The target is an antibiotic biosynthesis monooxygenase from Gammaproteobacteria, possibly a single domain of the protein.

Target sequence: MSYQLIVQFKVKDGKADQFVEIMQNAKSRIAEAPGCQGVEVLLSADNPNKVVLSEVWETTELHDQYAAKMRESGSMDQMATFLDGMPESEIFEIK

Starting antibody Fv: VH: EVQLVESGGNLVQPGGSLRLSCEVSGFTITSGFMSWVRQAPGQGLEWLSIIIAPSESYYAESVKDRFTISRPDSKNTLYLQMNSLRAEDTGTYFCARIDIFTFRGLDVWGQGTTVTVSS VL: DIQMTQSPSSLSASVGDRVTITCQASQDISNHLNWYQQKPGKAPKLLIYGASRLATGVSSKFSGSGSGTHFTLTISSLQPEDIATYYCQQDFGFPLSFGGGTKVEIK

In silico complex, binder last:
């Protein structure tokens, strides 16, 4: 019934700790959104430049409403300066 | 509906300059990584530039130091300033977008604007 | 920088044929490989992202596979509307890059 969004980021060498700090602020904002059931920021144990944002959503429609709001007023510019490549994003149904 | 519309293509002489515009509708330009791609007549696609933040832009080596991509957020418009133009810069110039909430490649394209560099 | 080598550069096939196009990356790009279709006189259109995922509204006759350095695009049954040039493109790193394209024709 619920869905998990996994976003994987490749981060510039030596920047992962700063990036994680930015993601903790984003986590707090996302966690307040209607339909959000949890958010975690993960740092890969094997790759120091790989950070994952995991979001759990009641429905894909509620996530889409949040994303639409963020497209209207939000900015990814601070986060984008840390990237060392294109992120990956995939949504999963939780069984 | 998301749309990108390029303009500013023209005939210019070698060594000249030209500024291309890409007007964005259906999304706020800050919700996309914005890119320029060109295609010479009868040739393949050549990626030129991407802007992912106001201070973070990348360029193909062939245009580095001659072309500048910019995204003034208040105008919802992407620009490509092209200086020191050469005959090999002749082609159709597309703007394209990567959505920052899905990261699914260049999922929206304009129809292109044609640049001819000829004496 | 990451170079993409695409083959063949052109091919002709009969209606109903299975067509396979390949793309090779100069380094491991994981699954960061996209495929585009460009019909004559038109803008490119995204077909496949993430090596194997169909873009919105794209027919399941198109499929992508591969990981690392070797990737394929398959058209399960070639039809006249599939006459186009097909491009692979990596977004694993900046700068981005395209393959040289594969022109597909009906014989």
């Amino acid at each position: 019934m619920s869905y998990q969004l996994i976003v994987q980021f490749k981060v510039k060498d030596g920047k992962a700790d700063q990036f994680v700090e930015i993601m903790q602020n984003a986590k707090s904002r996302i966690a307040e959104a209607p339909g959000c059931q949890g958010v975690e920021v993960l740092l890969s144990a094997d790759n120091p430049n790989k950070v994952v944002l995991s979001e759990v959503w009641e429905t894909t429609e509620l996530h889409d409403q949040y994303a639409a709001k963020m497209r209207e007023s939000g900015s990814m510019d601070q986060m984008a300066t840390f990237l060392d490549g294109m992120p990956e994003s995939e949504i999963f149904e939780i069984k | 509906e998301v749309q990108l519309v390029e303009s500013g293509g023209n005939l210019v002489q070698p060594g000249g300059s030209l500024r291309l515009s890409c007007e964005v509708s259906g999304f706020t330009i800050t919700s996309g990584f914005m890119s320029w791609v060109r295609q010479a007549p009868g040739q393949g696609l050549e990626w030129l530039s991407i802007i992912i933040a106001p201070s973070e832009s990348y360029y193909a080596e062939s245009v580095k130091d001659r072309f500048t991509i910019s995204r003034p957020d208040s105008k919802n418009t992407l620009y490509l300033q092209m200086n020191s133009l050469r005959a090999e810069d002749t082609g159709t110039y597309f703007c394209a977008r990567i959505d920052i909430f899905t990261f699914r490649g260049l999922d929206v394209w304009g129809q292109g604007t044609t640049v001819t560099v000829s004496s | 920088d990451i170079q993409m080598t695409q083959s063949p550069s052109s091919l002709s096939a009969s209606v109903g044929d299975r067509v396979t196009i390949t793309c090779q990356a100069s380094q491991d790009i994981s699954n960061h490989l996209n495929w585009y279709q460009q019909k004559p006189g038109k803008a490119p259109k995204l077909l496949i992202y993430g090596a194997s995922r169909l873009a919105t509204g794209v027919s399941s006759k198109f499929s992508g596979s591969g990981s690392g350095t070797h990737f394929t695009l398959t058209i399960s049954s070639l039809q006249p509307e599939d006459i186009a040039t097909y491009y692979c493109q990596q977004d694993f790193g900046f700068p981005l890059s395209f393959g040289g394209g594969t022109k597909v024709e009906i014989k």

The site combines a stretch of helix and loop, from Ala67 to Pro87, with the strand through Glu90 and a patch around Lys10 and Lys12. Antibody residues are marked HC (heavy chain) or LC (light chain) and numbered sequentially along each chain; unmarked residues belong to the target. Every structure and binding effect here is a computed prediction, not a measurement.

What does HC S31P do in CDR-H1?

Result: The modelled interface deteriorates sharply. Proline lies against Arg71 as serine did, and HC Phe101 gains a backbone hydrogen bond to Ser89, but framework HC Arg71 loses its salt bridge to Asp77. Proline's rigid ring may constrain the loop unfavorably.

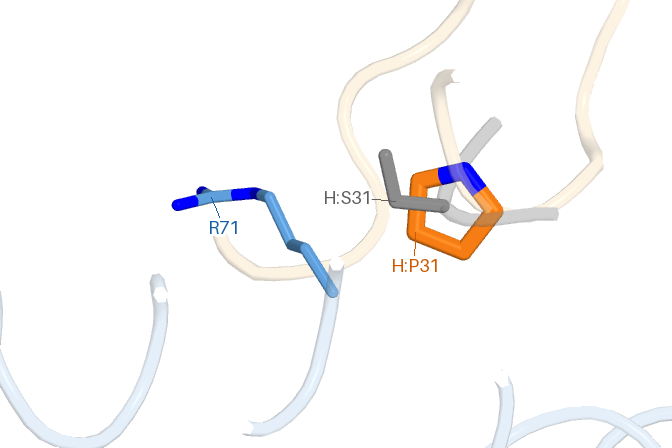
HC S31P beside Arg71, with the old side chain gray, the new one orange and target residues blue. The close-ups each come from a single predicted structure, whose polar contacts are dashed; only those that persist from model to model count as bonds in the text.

How does HC A53E fare in CDR-H2?

Result: The predicted effect is strongly negative. Alanine rested against Asp77, whereas glutamate only grazes Lys12, Ala80 and Leu83. The antibody shifts, parting HC Pro54 from Asp77 and bringing HC Glu56 near the like-charged Asp84. A larger, acidic side chain probably cannot sit so close to Asp77.

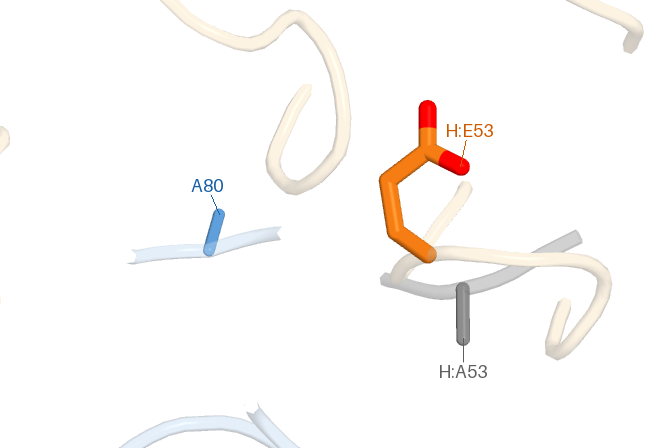
HC A53E near Ala80, with the old binder superimposed on the new pose.

What happens with HC F33Q + HC D99M + LC D91E?

Result: This variant is predicted to bind far more weakly, and it cannot be placed reliably on the target. Previously, HC Phe33 covered Ala80, Leu83 and Met86, HC Asp99 paired with Arg71, and LC Asp91 made a backbone hydrogen bond with Met86. Losing an aromatic ring and a charge pair is plausibly costly, but the mutations cannot be judged separately.

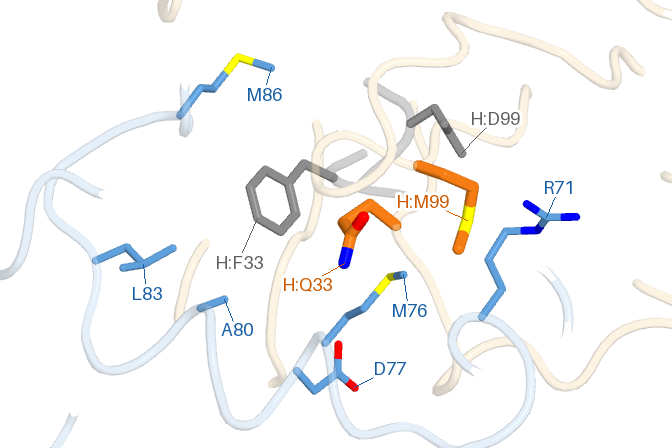
HC F33Q + HC D99M with Arg71, Ala80, Leu83 and Met86.

And HC T30L + HC F101Y + LC R53H?

Result: The modelled interface deteriorates greatly. HC residue 30 remains peripheral. HC Tyr101 keeps phenylalanine's contacts with Ala67, Met70 and Arg71, adding Met76 and a hydrogen bond to the Met70 backbone. LC His53, shorter than arginine and mostly uncharged, gives up the salt bridge to Glu90. That loss is a likely contributor, though it is not isolated.

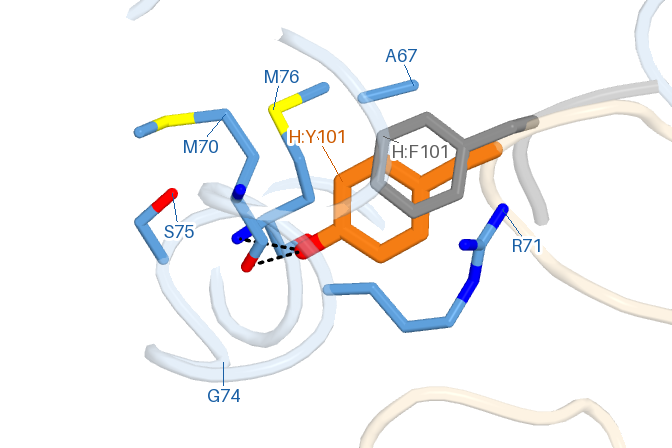
HC F101Y among Ala67, Met70, Arg71 and Met76.

What does HC I100G do in CDR-H3?

Result: The design is predicted to bind more tightly and becomes the current lead. Isoleucine pressed against Met76, which glycine hardly reaches, but CDR-H1 gains contacts: HC Thr28 meets Glu72 and Ser73, and HC Thr30 forms a backbone hydrogen bond with Met76. Removing bulk may let the neighboring loop settle onto the target.

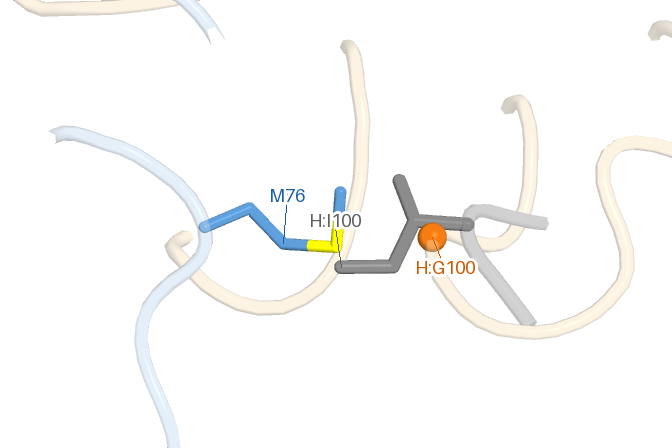
HC I100G next to Met76.

How does the current lead respond to LC H32Y in CDR-L1?

Result: Predicted binding is essentially unchanged, so the lead stays. Tyrosine lies against Glu88 as histidine did, but without the hydrogen bond. That bond appears dispensable when a ring still covers the spot.

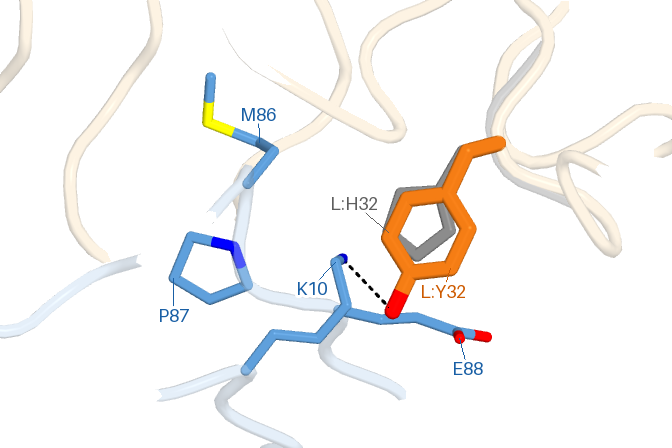
LC H32Y near Lys10, Pro87 and Glu88.

What about HC F33K + HC I52H + LC D91Y?

Result: The predicted effect is severely negative, and no dependable pose emerges. HC Phe33 and HC Ile52 had supplied nonpolar contact around Ala80, a surface that probably suits lysine and histidine poorly. Tyrosine also adds bulk where LC Asp91 met Met86. Any of these could be responsible.

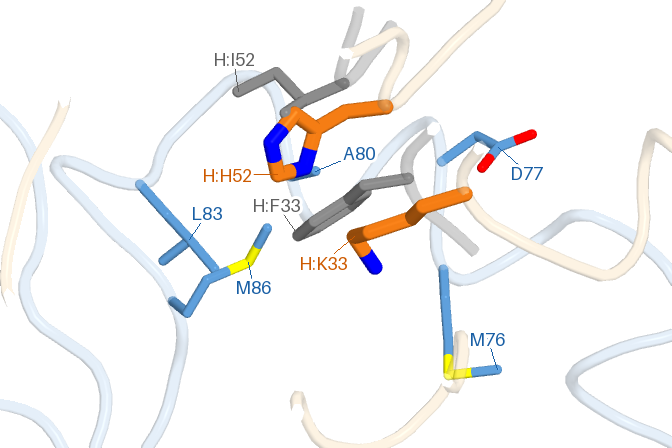
HC F33K + HC I52H with Ala80, Leu83 and Met86.

What does HC F101Y do on its own?

Result: The modelled interface holds about level, and the mutation is not kept. Tyrosine retains Met70 and Arg71 and adds Met76. Elsewhere, LC Phe94 reaches Leu83 while HC Phe103 leaves Met86. Either ring seems to suit this helical surface.

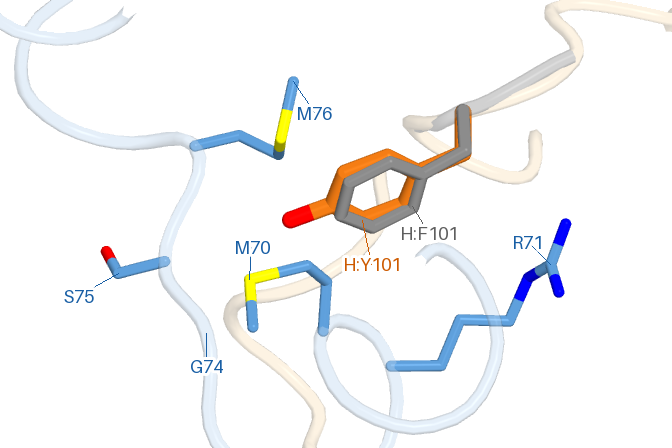
HC F101Y beside Met70, Arg71 and Met76.

How does HC T30L + LC H32Y + LC D91V compare?

Result: It is predicted to bind more weakly. HC Leu30 keeps its contacts with Ser75 and Met76 but, lacking a hydroxyl, loses threonine's hydrogen bond to the Gly74 backbone. LC Tyr32 again rests on Glu88, while LC Val91 loses the backbone bond and most contact with Met86. Since LC H32Y was neutral alone, suspicion falls on the other mutations.

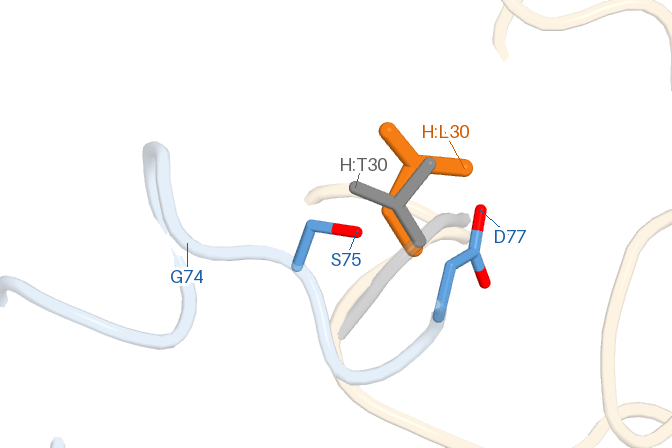
HC T30L near Gly74, Ser75 and Asp77.

What follows from HC G32D in CDR-H1?

Result: The predicted effect is about neutral, leaving the lead in place. Glycine only brushed Met76, whereas aspartate forms a salt bridge with Arg71. However, HC Thr28 loses its backbone bond to Arg71 and its contacts with Glu72 and Ser73. Gain and loss may roughly cancel.

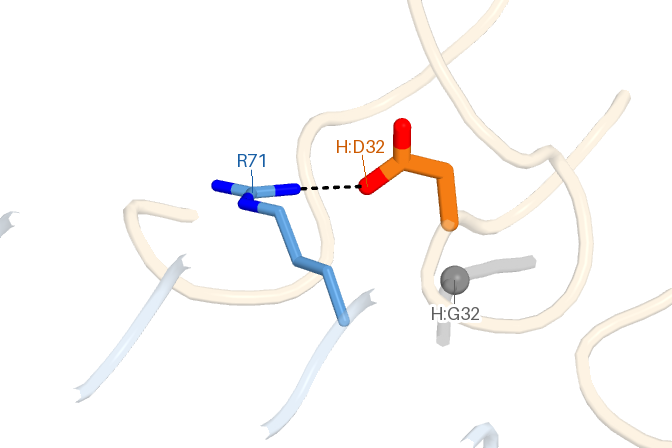
HC G32D with the target's Arg71.

What happens with HC F101Y + LC H32Y + LC D91Q?

Result: The modelled interface improves, and all three mutations pass into the current lead. The tyrosines behave as they did singly. LC Gln91 preserves aspartate's backbone bond and packing with Met86 while shedding a negative charge. HC Thr102 gains a backbone bond to Ser89, and HC Asp73 no longer sits close to Asp77. Each tyrosine was neutral alone, so glutamine may matter, but the benefit could require the combination.

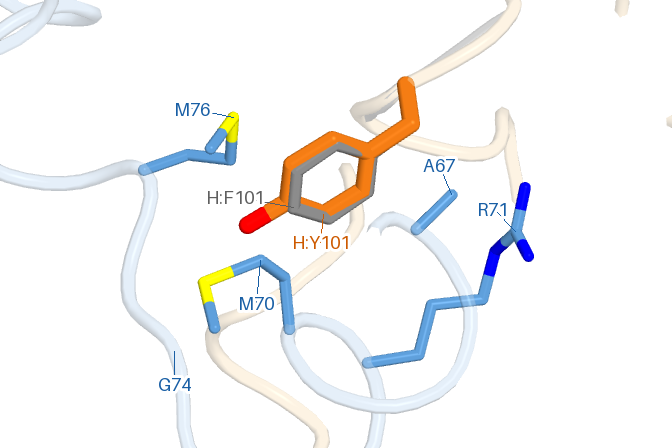
HC F101Y, one of this variant's mutations, with Met70, Arg71 and Met76.

What is the effect of HC F33Y in CDR-H1?

Result: Much weaker binding is predicted. Phenylalanine touched Met76, Ala80 and Met86; tyrosine keeps only Met86. HC Ile52 also leaves Ala80, and LC Arg53 loses its bonds to Glu88 and Ser89. This nonpolar patch seems to accommodate even an added hydroxyl badly.

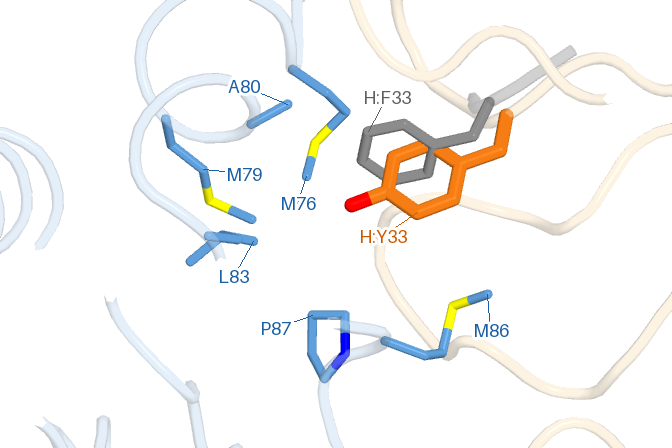
HC F33Y among Met76, Ala80 and Met86.

What if HC Y101F restores the original ring?

Result: Predicted binding scarcely moves, and the lead keeps tyrosine. Phenylalanine covers Met70, Arg71 and Met76 and also touches Ala67. The hydroxyl therefore appears unnecessary for the lead's earlier gain.

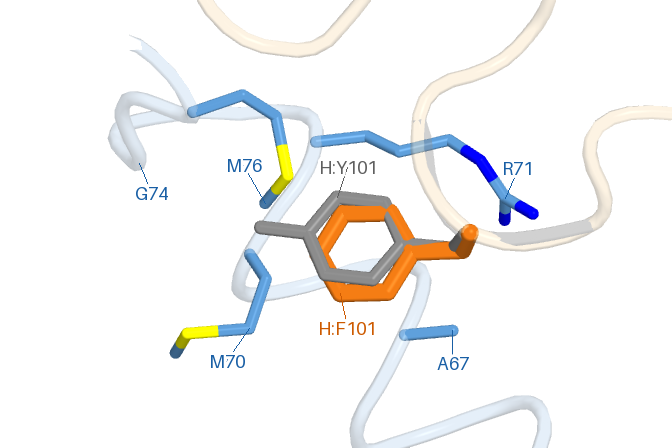
HC Y101F beside Ala67, Met70, Arg71 and Met76.

How does HC I52F + LC N31R + LC Q91L fare?

Result: The modelled interface deteriorates markedly. HC Phe52 extends beyond Ala80 to Leu83, Gly85 and Met86, and LC Arg31 forms a salt bridge to Glu90 where asparagine only skimmed Glu88. But LC Leu91, like valine before it, loses the backbone bond and close packing with Met86, and HC Pro54 leaves Asp77. The cause is not isolated, but added contacts evidently do not guarantee a better prediction.

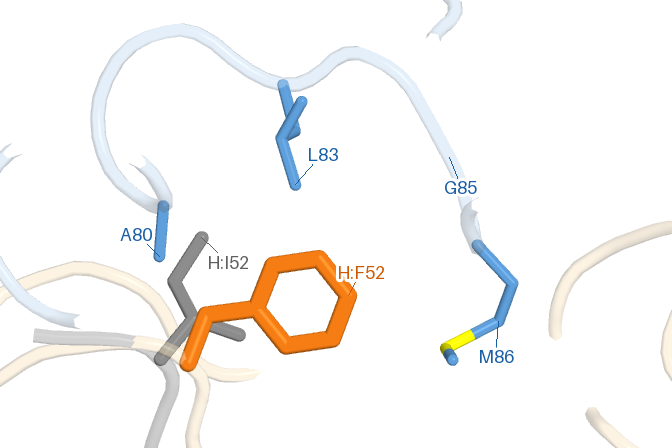
HC I52F with Ala80, Leu83, Gly85 and Met86.

What does LC F92L do in CDR-L3?

Result: The predicted effect is strongly negative. Leucine keeps the backbone hydrogen bond to Lys10 but loses phenylalanine's packing against it. LC Gln91 also loses its bond to Met86, and LC Phe94 leaves Leu83. The flat ring may both cover the lysine and position the loop.

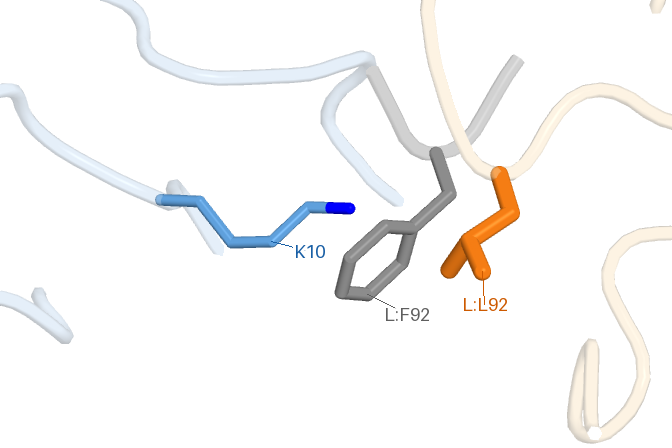
LC F92L next to Lys10.

The best design overall carries HC I100G + HC F101Y + LC H32Y + LC D91Q. Its modelled interface is confident, and it is predicted to bind much more tightly than the start.

Final sequence: VH: EVQLVESGGNLVQPGGSLRLSCEVSGFTITSGFMSWVRQAPGQGLEWLSIIIAPSESYYAESVKDRFTISRPDSKNTLYLQMNSLRAEDTGTYFCARIDGYTFRGLDVWGQGTTVTVSS VL: DIQMTQSPSSLSASVGDRVTITCQASQDISNYLNWYQQKPGKAPKLLIYGASRLATGVSSKFSGSGSGTHFTLTISSLQPEDIATYYCQQQFGFPLSFGGGTKVEIK

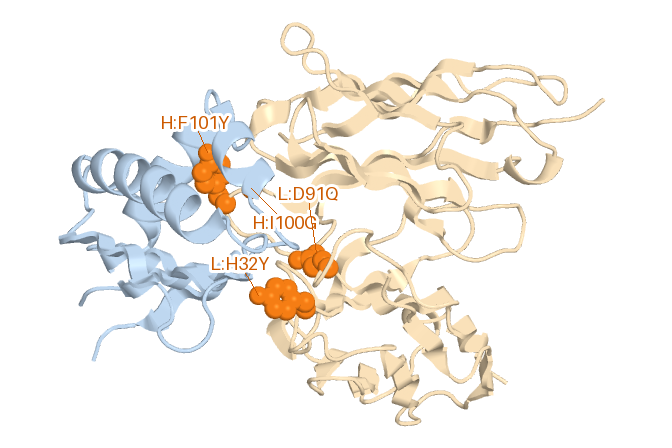
The final complex, with the target pale blue, the binder pale orange and side chains that differ from the start as orange spheres.

So what does this target want? The predictions favor nonpolar cover over Met76, Ala80 and Met86, with phenylalanine at HC 33 alongside HC Ile52, and either phenylalanine or tyrosine at HC 101 against Met70 and Arg71. They favor glycine over isoleucine at HC 100, apparently letting HC Thr28 and HC Thr30 engage the stretch from Arg71 to Met76. In the light chain, they favor phenylalanine at LC 92 against Lys10 and a residue at LC 91 that preserves the backbone bond to Met86, as glutamine and aspartate do. LC 32 accepts histidine or tyrosine.

The best model also retains complementary charges: HC Asp99 with Arg71, HC Arg71 with Asp77, HC Glu56 with Lys12, and LC Arg53 with Glu88 and Glu90. The predictions argue against proline at HC 31, glutamate at HC 53, tyrosine at HC 33 and leucine at LC 92. More tentatively, because these changes came only in combinations, they disfavor other polar residues at HC 33, valine or leucine at LC 91, and giving up LC Arg53.